Mutants of a minibinder against a Chitinophagaceae DUF922 protein

The starting design is an 87-residue minibinder that lays its first strand alongside a strand of the target, a DUF922 domain-containing protein from Chitinophagaceae, and rests its second helix on the neighboring surface. All structures and binding changes here come from computation, and none has been checked by experiment.

Target sequence: MFIPVMKKRILFILLLGTSQWSVAQLTVTIDWYHGNDNNHTDTIHYDMNRKLVWTDFKGIPDQHSAAAAITESGFGYRMAMNSVNNKVNLVITVFCYFNKRKSWVKRKMDTEYALTHEQHHFDITYINTCSFIQKLKAANFTAANYARLVDSIYDECYESLRTMQDDYDGQTSNGRLKNIQASWNTKIDRMLSLL

Starting design: MDEYEREFEFRVRFSEEELEELSYEERRERLEELLDGFLGQQLEDDPELFEEYKEEMLEQFEENGGEPEVGVTMPKPSGPFRAERIN

Co-folded model of the target and the binder:
């Protein structure tokens, strides 16, 4: 039995180590990635000063779809967690994107009116990305809750995005109801101005 | 073109001070605690994948002689949203 001698040093160190255990100090930083070169990649990161143009819509149109155009957009994040000196730092980097290869417009449907309608799909994605960042910054992250809390906030904001996108197309009849579209244009422009 | 909408990177590093003050076994125990706490929470719904990544990080630690850094990068699935509605 060799435990007594080793017990004096290792047990005290292990007991102190385990008593420090569960509460490594977590520091969380929220960053926004804005992209480097929206013109030379297949991904556009949202930029208030870089509006979509029809040449950004590089996907092959689905001729069986009733849609004149499709905007494929969303938001995501990268988490980087680094531990050193018994401290843990989590950086959450958020991005808001438009996918050129999955977005398309049918030939002869590439009007300026339709482009405004599609731009607002991307604007709605950006509005909900800002909500995601705001909620991440307001959250009280701990070592015990960080993974579930990020997932919960992300799912909430993505559901809000889906709802707003469905309301936008549902109420405007996919942009066909011009008076309702104009009302949405004003609403979205106002929401953007407050960000 | 990023294939991953969400990604998680986890790194554990030991400073020069820690290398001087902590034994190999103490550093291994700290690594296991961090893995069980932080990586384990991230992979709570996939314990087999958690054990794979945990084993990989412990193998890195053993191969490096408990020096100075181990890490993994893993994708997270995309959220529920795929495509926008259009006119």
């Amino acid at each position: 039995m060799f435990i007594p001698v080793m017990k004096k040093r290792i047990l005290f160190i292990l007991l102190l180590g385990t008593s420090q255990w569960s509460v490594a100090q977590l520091t969380v930083t929220i960053d926004w990635y804005h992209g480097n070169d929206n013109n030379h990649t297949d991904t556009i990161h949202y930029d208030m000063n870089r509006k979509l143009v029809w040449t950004d819509f590089k996907g092959i149109p689905d001729q069986h779809s009733a849609a004149a155009a499709i905007t494929e957009s969303g938001f995501g994040y990268r988490m980087a967690m680094n531990s050193v000196n018994n401290k843990v730092n989590l950086v959450i980097t958020v991005f808001c994107y438009f996918n050129k290869r999955k977005s398309w417009v049918k030939r002869k449907m590439d009007t300026e009116y339709a482009l405004t309608h599609e731009q607002h799909h991307f604007d709605i994605t950006y509005i909900n990305t800002c909500s995601f960042i705001q909620k991440l910054k307001a959250a009280n992250f701990t070592a015990a809750n960080y993974a579930r809390l990020v997932d919960s906030i992300y799912d909430e904001c993505y559901e809000s995005l889906r709802t707003m996108q469905d309301d936008y197309d549902g109420q405007t009849s996919n942009g066909r109801l011009k008076n309702i579209q104009a009302s949405w244009n004003t609403k979205i422009d106002r929401m953007l101005s407050l960000l | 073109m990023d294939e991953y909408e969400r990604e998680f990177e986890f790194r554990v590093r030991f400073s020069e001070e820690e290398l001087e003050e902590l034994s190999y076994e103490e550093r291994r125990e700290r690594l296991e605690e961090l893995l069980d706490g932080f990586l384990g929470q991230q992979l709570e719904d996939d314990p087999e994948l958690f054990e794979e990544y945990k084993e990989e990080m412990l193998e890195q630690f053993e191969e490096n002689g408990g020096e100075p850094e181990v890490g993994v990068t893993m994708p997270k699935p995309s959220g529920p949203f795929r495509a926008e509605r259009i006119n």

Binder residues E5, E7, E9, R11 and R13 form backbone hydrogen bonds along the target from Y77 to S83, while binder F8 and F10 lie against target M81. From the second helix, F38 and Q41 reach the target around A143 to A147. Binder R6 and K76 form salt bridges with target D151, as does binder E44 with target R148. Each mutant is compared with the parent sequence, the best design so far, and changes are named by binder position.

L39S is predicted to impair binding severely. Leucine and serine both only graze target Y146, although binder Q41 loses its hydrogen bond to that residue's backbone. So small a difference hardly explains the effect. The leucine may support the binder's own fold and hold the second helix in place, which a small polar residue would do poorly.

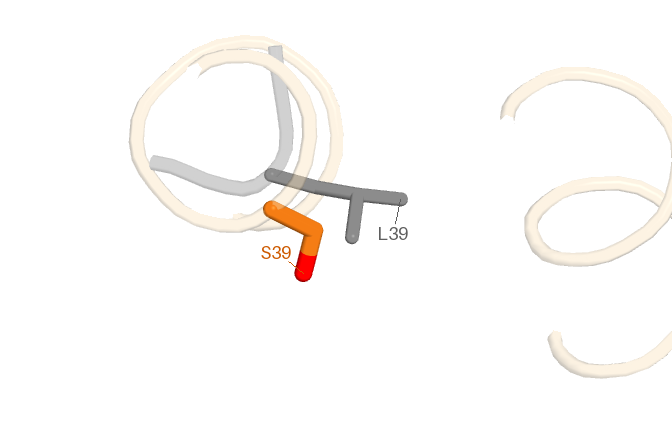
L39S, with no target residue near enough to draw; close-ups show the old side chain in gray, the new one in orange and target residues in blue. In every panel, a dashed line is a polar contact in that particular model; a bond that most other predictions lack is treated as absent in the text.

E7I+R82F is predicted to be neutral. Isoleucine still lies against target R78, but the glutamate's salt bridge to it goes, along with the backbone hydrogen bond to target Y77. F82 settles against target F75 and Y154, where the arginine had no stable contact. The losses and gains may cancel, or neither may matter much.

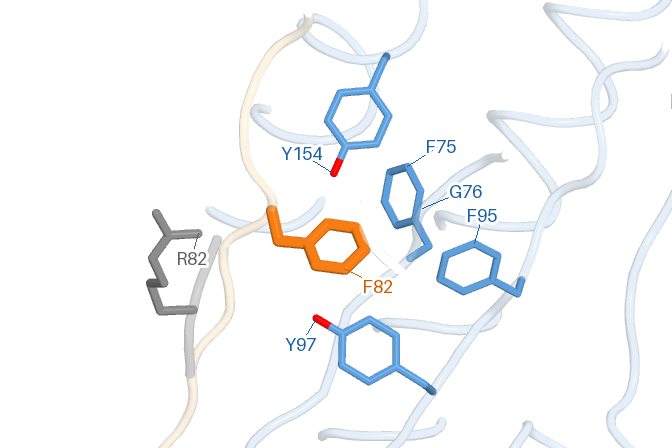
R82F with target F75, G76, F95, Y97 and Y154, the old binder overlaid on the new pose.

F38Y leaves predicted affinity about the same. Tyrosine keeps the ring's contacts with target M81, V88, A143 and Y146 and also reaches L26, so this largely hydrophobic patch seems to have room for a hydroxyl. Elsewhere, binder E5 loses its backbone bond to target Y77, and binder R30 leaves target N86.

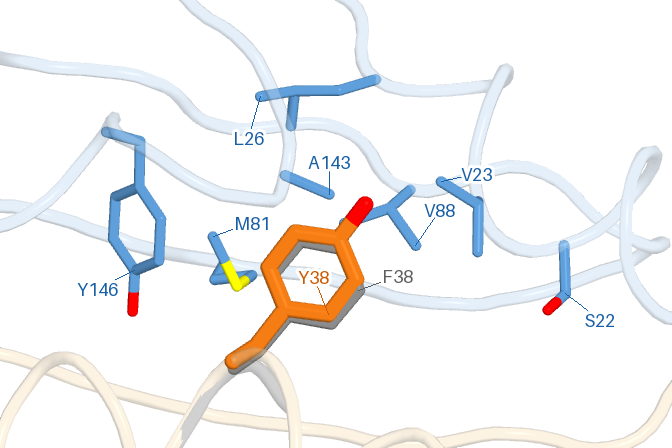
F38Y among target L26, M81, V88, A143 and Y146.

With M1E, predicted binding is essentially unchanged. Methionine rests on target D42, whereas glutamate only brushes D42 and T43. Binder E5 loses its hold on target Y77 and Y97, while binder Y4, P80 and N87 pick up contacts with target F95, Y154 and A67, respectively. The binder's ends appear able to rearrange at little cost.

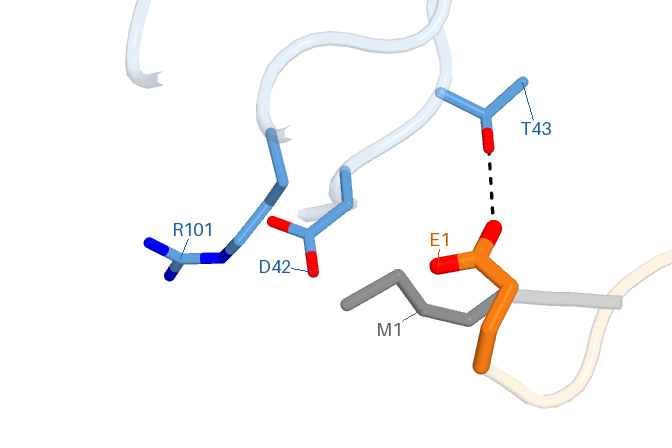
M1E beside target D42, T43 and R101.

R11A+E84D is expected to be a weaker binder. The pose shifts, though A11 keeps the backbone bonds to target M81 and S83. Where E84 had only marginal contact, D84 hydrogen-bonds to target Y97 but sits near the like charge of target E72. That repulsion could contribute, as could alanine's low preference for strands.

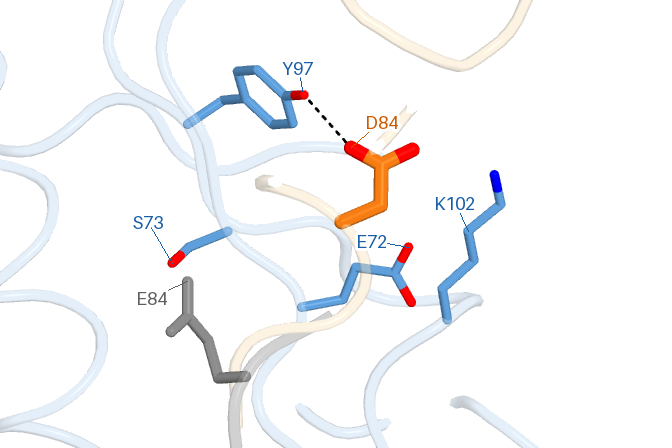
E84D with target E72, S73, Y97 and K102, the old binder overlaid on the new pose.

E84D+R85H has no clear effect on predicted binding. Here D84 makes no lasting contact, H85 just reaches target I70 and T71 where the arginine held nothing, and binder Y4 gains contact with target F95. Since D84 is tolerated in this pair, suspicion for the previous loss leans toward R11A, without proving it responsible.

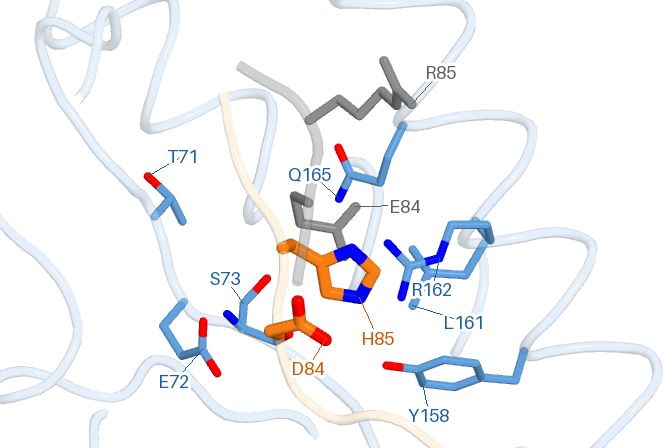
R85H and E84D near target T71, E72, S73, Y158 and R162, the old binder overlaid on the new pose.

E5I+R82Y is also predicted to be neutral. Isoleucine gives up the glutamate's hydrogen bonds to target Y77 and Y97, leaving a light touch on Y77 and F95. Neither arginine nor tyrosine at binder position 82 holds the target steadily. The bonds at this end of the strand pairing therefore look dispensable.

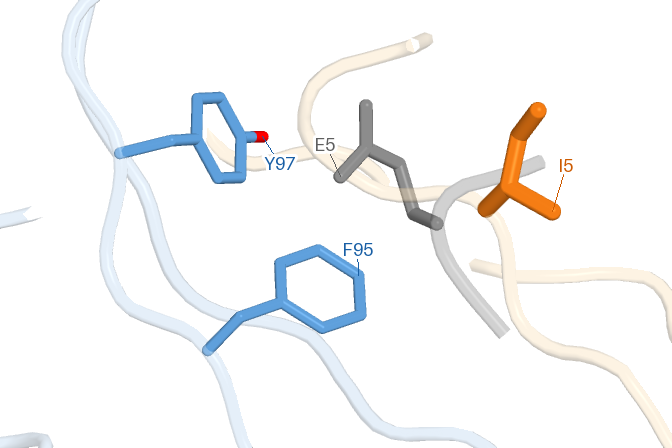
E5I next to target F95 and Y97.

E7S is predicted to improve binding, and it becomes the parent sequence. Serine keeps the backbone bonds to target Y77 and M79 but gives up the packing and salt bridge with target R78, so the contacts alone do not explain the gain. An exposed salt bridge is often worth little, and a small side chain may let the strands pair more comfortably. That would fit the earlier mutant with bulkier isoleucine, which lost the same bridge and showed no gain.

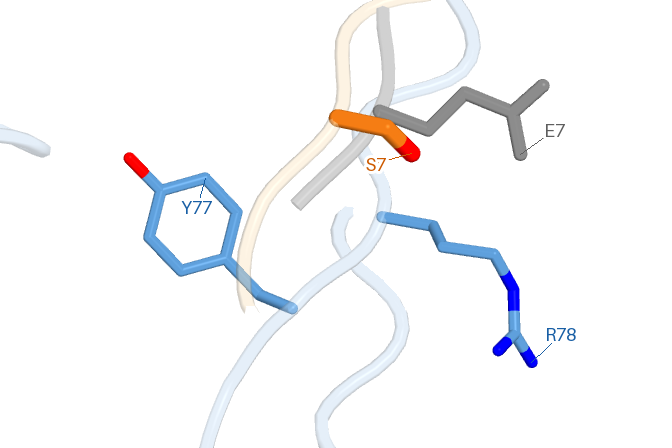
E7S beside target Y77 and R78.

Adding E5L to the new parent sequence makes little difference to predicted affinity. Leucine keeps the backbone bond to target Y77 and the packing on Y97, and trades the hydrogen bond to Y97 for contact with target Y158. These aromatic surroundings accept a hydrophobic residue without apparently rewarding it.

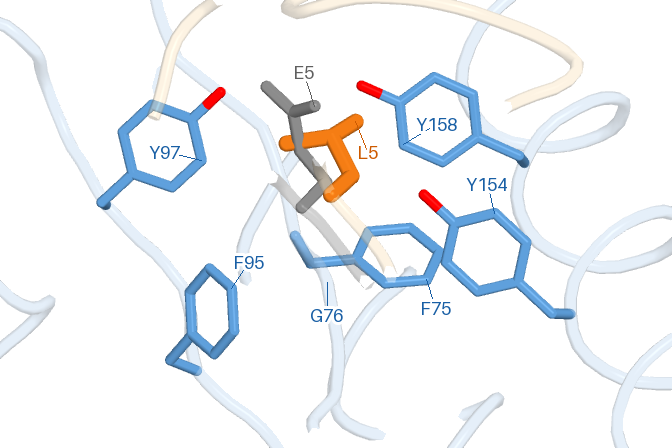
E5L among target F75, F95, Y97, Y154 and Y158.

For E5N+E18T, predicted binding is weaker. Asparagine reproduces the glutamate's contacts with target Y77 and Y97. In the binder's first helix, E18 lies against target N85 and bonds to its backbone, while the shorter threonine still hydrogen-bonds to N85 but loses the packing and the backbone partner. A new bond from binder R30 to target N86 does not compensate. E18T is the likelier cause, though it is not tested alone.

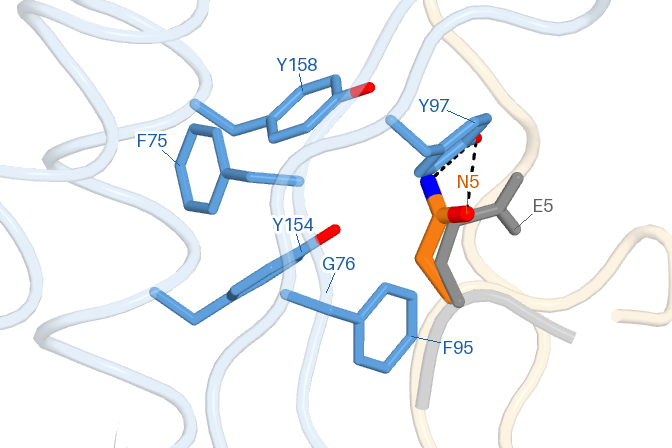
E5N among target F75, F95, Y97, Y154 and Y158.

L34K+E84P is predicted to be deleterious. L34 lightly touches target A24, S83 and V88; lysine instead hydrogen-bonds to S83 and the backbone of N85, and binder V12 loses its packing on S83. P84 drops the glutamate's faint contact with target I70. A charge in a partly sheltered leucine site may be costly despite the new bonds, and proline could disrupt the binder's last strand.

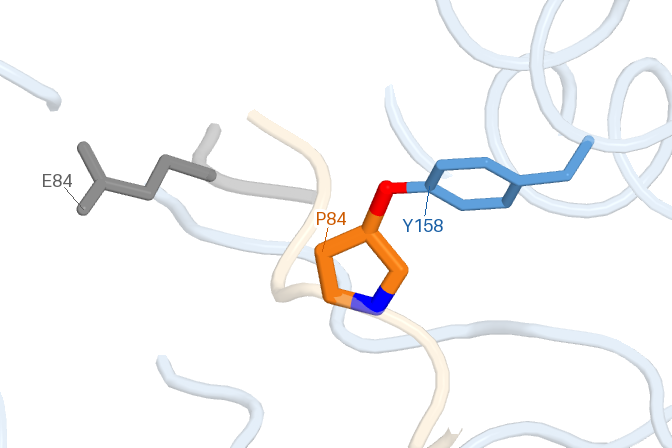
E84P near target Y158, the old binder overlaid on the new pose.

Predicted affinity increases with E5D+R11T, and both changes join E7S in the parent sequence. Aspartate retains the contacts with target Y77 and Y97, and threonine retains the backbone bonds to target M81 and S83, so no new contact accounts for the result. Threonine's branched side chain favors strands and may steady the pairing, in keeping with the loss seen in the alanine mutant. The shorter acid may contribute too, and the two effects cannot be separated.

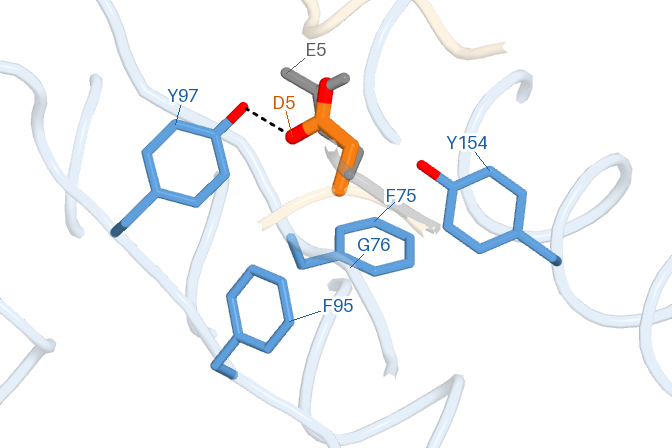
E5D among target F75, G76, F95, Y97 and Y154.

R6Y+F38L is predicted to impair binding. Tyrosine stays on target Y77 but exchanges the arginine's contact with Y154 for M79, and leucine touches the same target residues as F38. The pose shifts: binder D5 loses target Y77 and Y97, while binder Y4, F8 and E9 gain contacts. Leucine may fill its patch less well than a ring, or tyrosine may displace the strand.

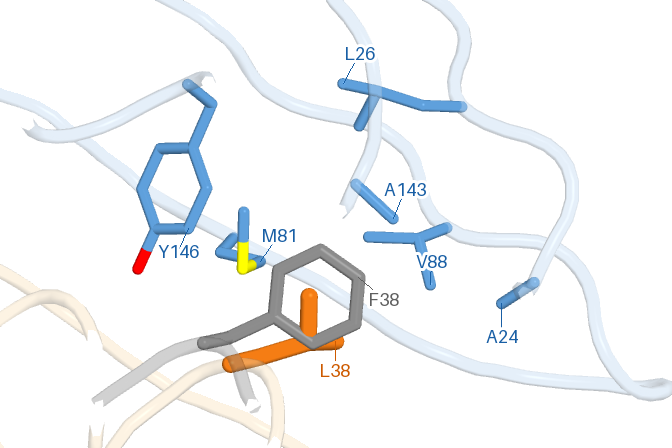
F38L among target A24, L26, M81, V88, A143 and Y146.

F38Y+I86G is expected to bind about as well as the parent sequence. Y38 again adds target L26 to the ring's contacts. Glycine gives up the isoleucine's packing on target A66, A67 and N174 and its backbone bond to R176, while binder E84 gains a backbone bond to target H121. Since F38Y alone was neutral earlier, the I86 side chain probably contributes little.

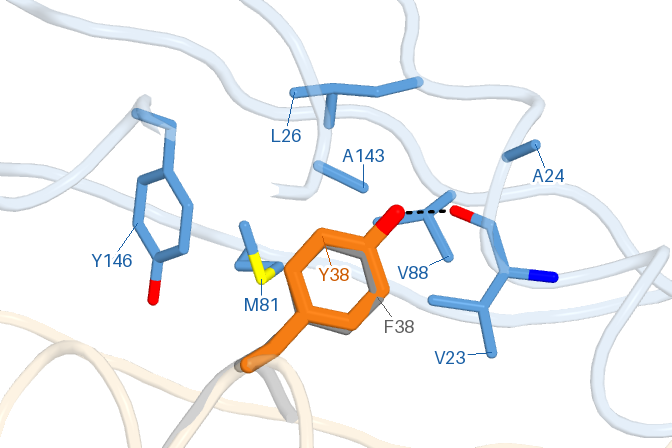
F38Y with target V23, A24, L26, M81, V88, A143 and Y146.

Predicted affinity decreases with Q42V+N87H. Glutamine lies on target Y146 and A147, whereas valine reaches only Y146. At the binder's C terminus, histidine keeps just the touch on target R176 from the asparagine's faint contacts. Binder R6 gains a salt bridge to target D155, to no net benefit. Valine's shorter reach and poor fit to a helix offer a plausible explanation, but N87H may share the cost.

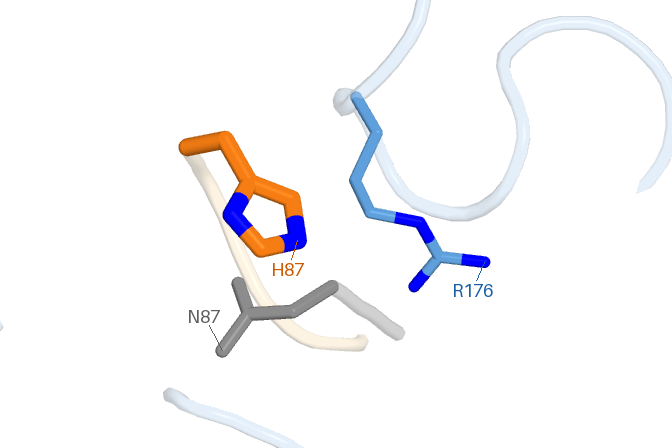
N87H beside target R176, the old binder overlaid on the new pose.

F38Y+Q41A is predicted to be neutral. Alanine removes the glutamine's hydrogen bonds to the backbone of target A143, A144, Y146 and A147, and binder Q42 slips off Y146. Meanwhile Y38 contacts target L26 and bonds to the backbone of target A24, and binder F8 gains contact with Y146. Either these gains compensate or Q41 matters less than its bonds suggest.

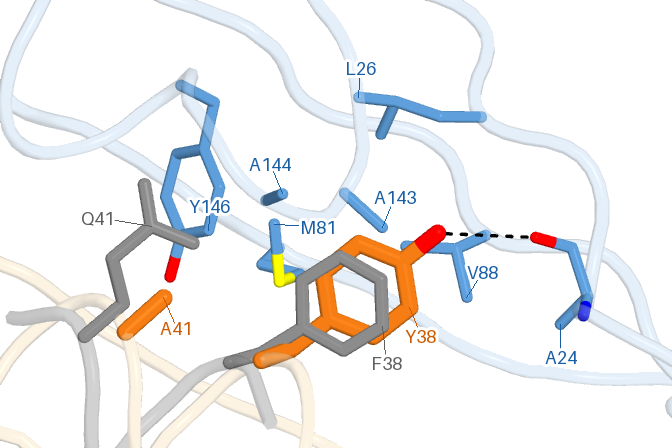
F38Y and Q41A with target A24, L26, M81, V88, A143, A144 and Y146.

The best design overall is E5D+E7S+R11T, which is expected to be a stronger binder than the starting design and has a confidently modelled interface.

Final design: MDEYDRSFEFTVRFSEEELEELSYEERRERLEELLDGFLGQQLEDDPELFEEYKEEMLEQFEENGGEPEVGVTMPKPSGPFRAERIN

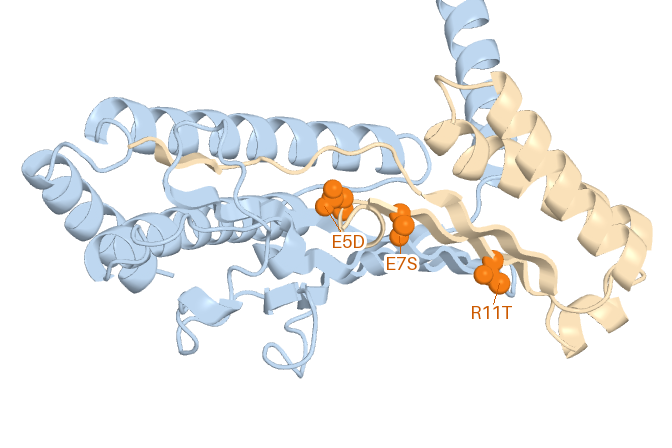
The final complex, with the target in pale blue, the binder in pale orange and the side chains that differ from the start as orange spheres.

Against this target, the predictions favor a binder strand paired backbone to backbone along target Y77 to S83, with small serine at binder position 7 and, as a pair, aspartate at 5 and threonine at 11. The salt bridge to target R78 is unnecessary. Binder F8 and F10 cover target M81, though neither is varied here, and phenylalanine or tyrosine at 38 suits the patch formed by target M81, V88, A143 and Y146. Binder residues 81 to 86 also contact the target in the final model, but their contacts vary between models, and several changes there are tolerated.

The predictions argue most clearly for keeping leucine at binder position 39 and avoiding serine there, despite its slight contact with the target. On the weaker evidence of paired changes, they favor keeping R6, E18, L34 and Q42, and avoiding alanine at 11, leucine at 38, proline at 84 and histidine at 87. Extra hydrophobic contact from position 5 or 82 brings no predicted gain in the mutants tried.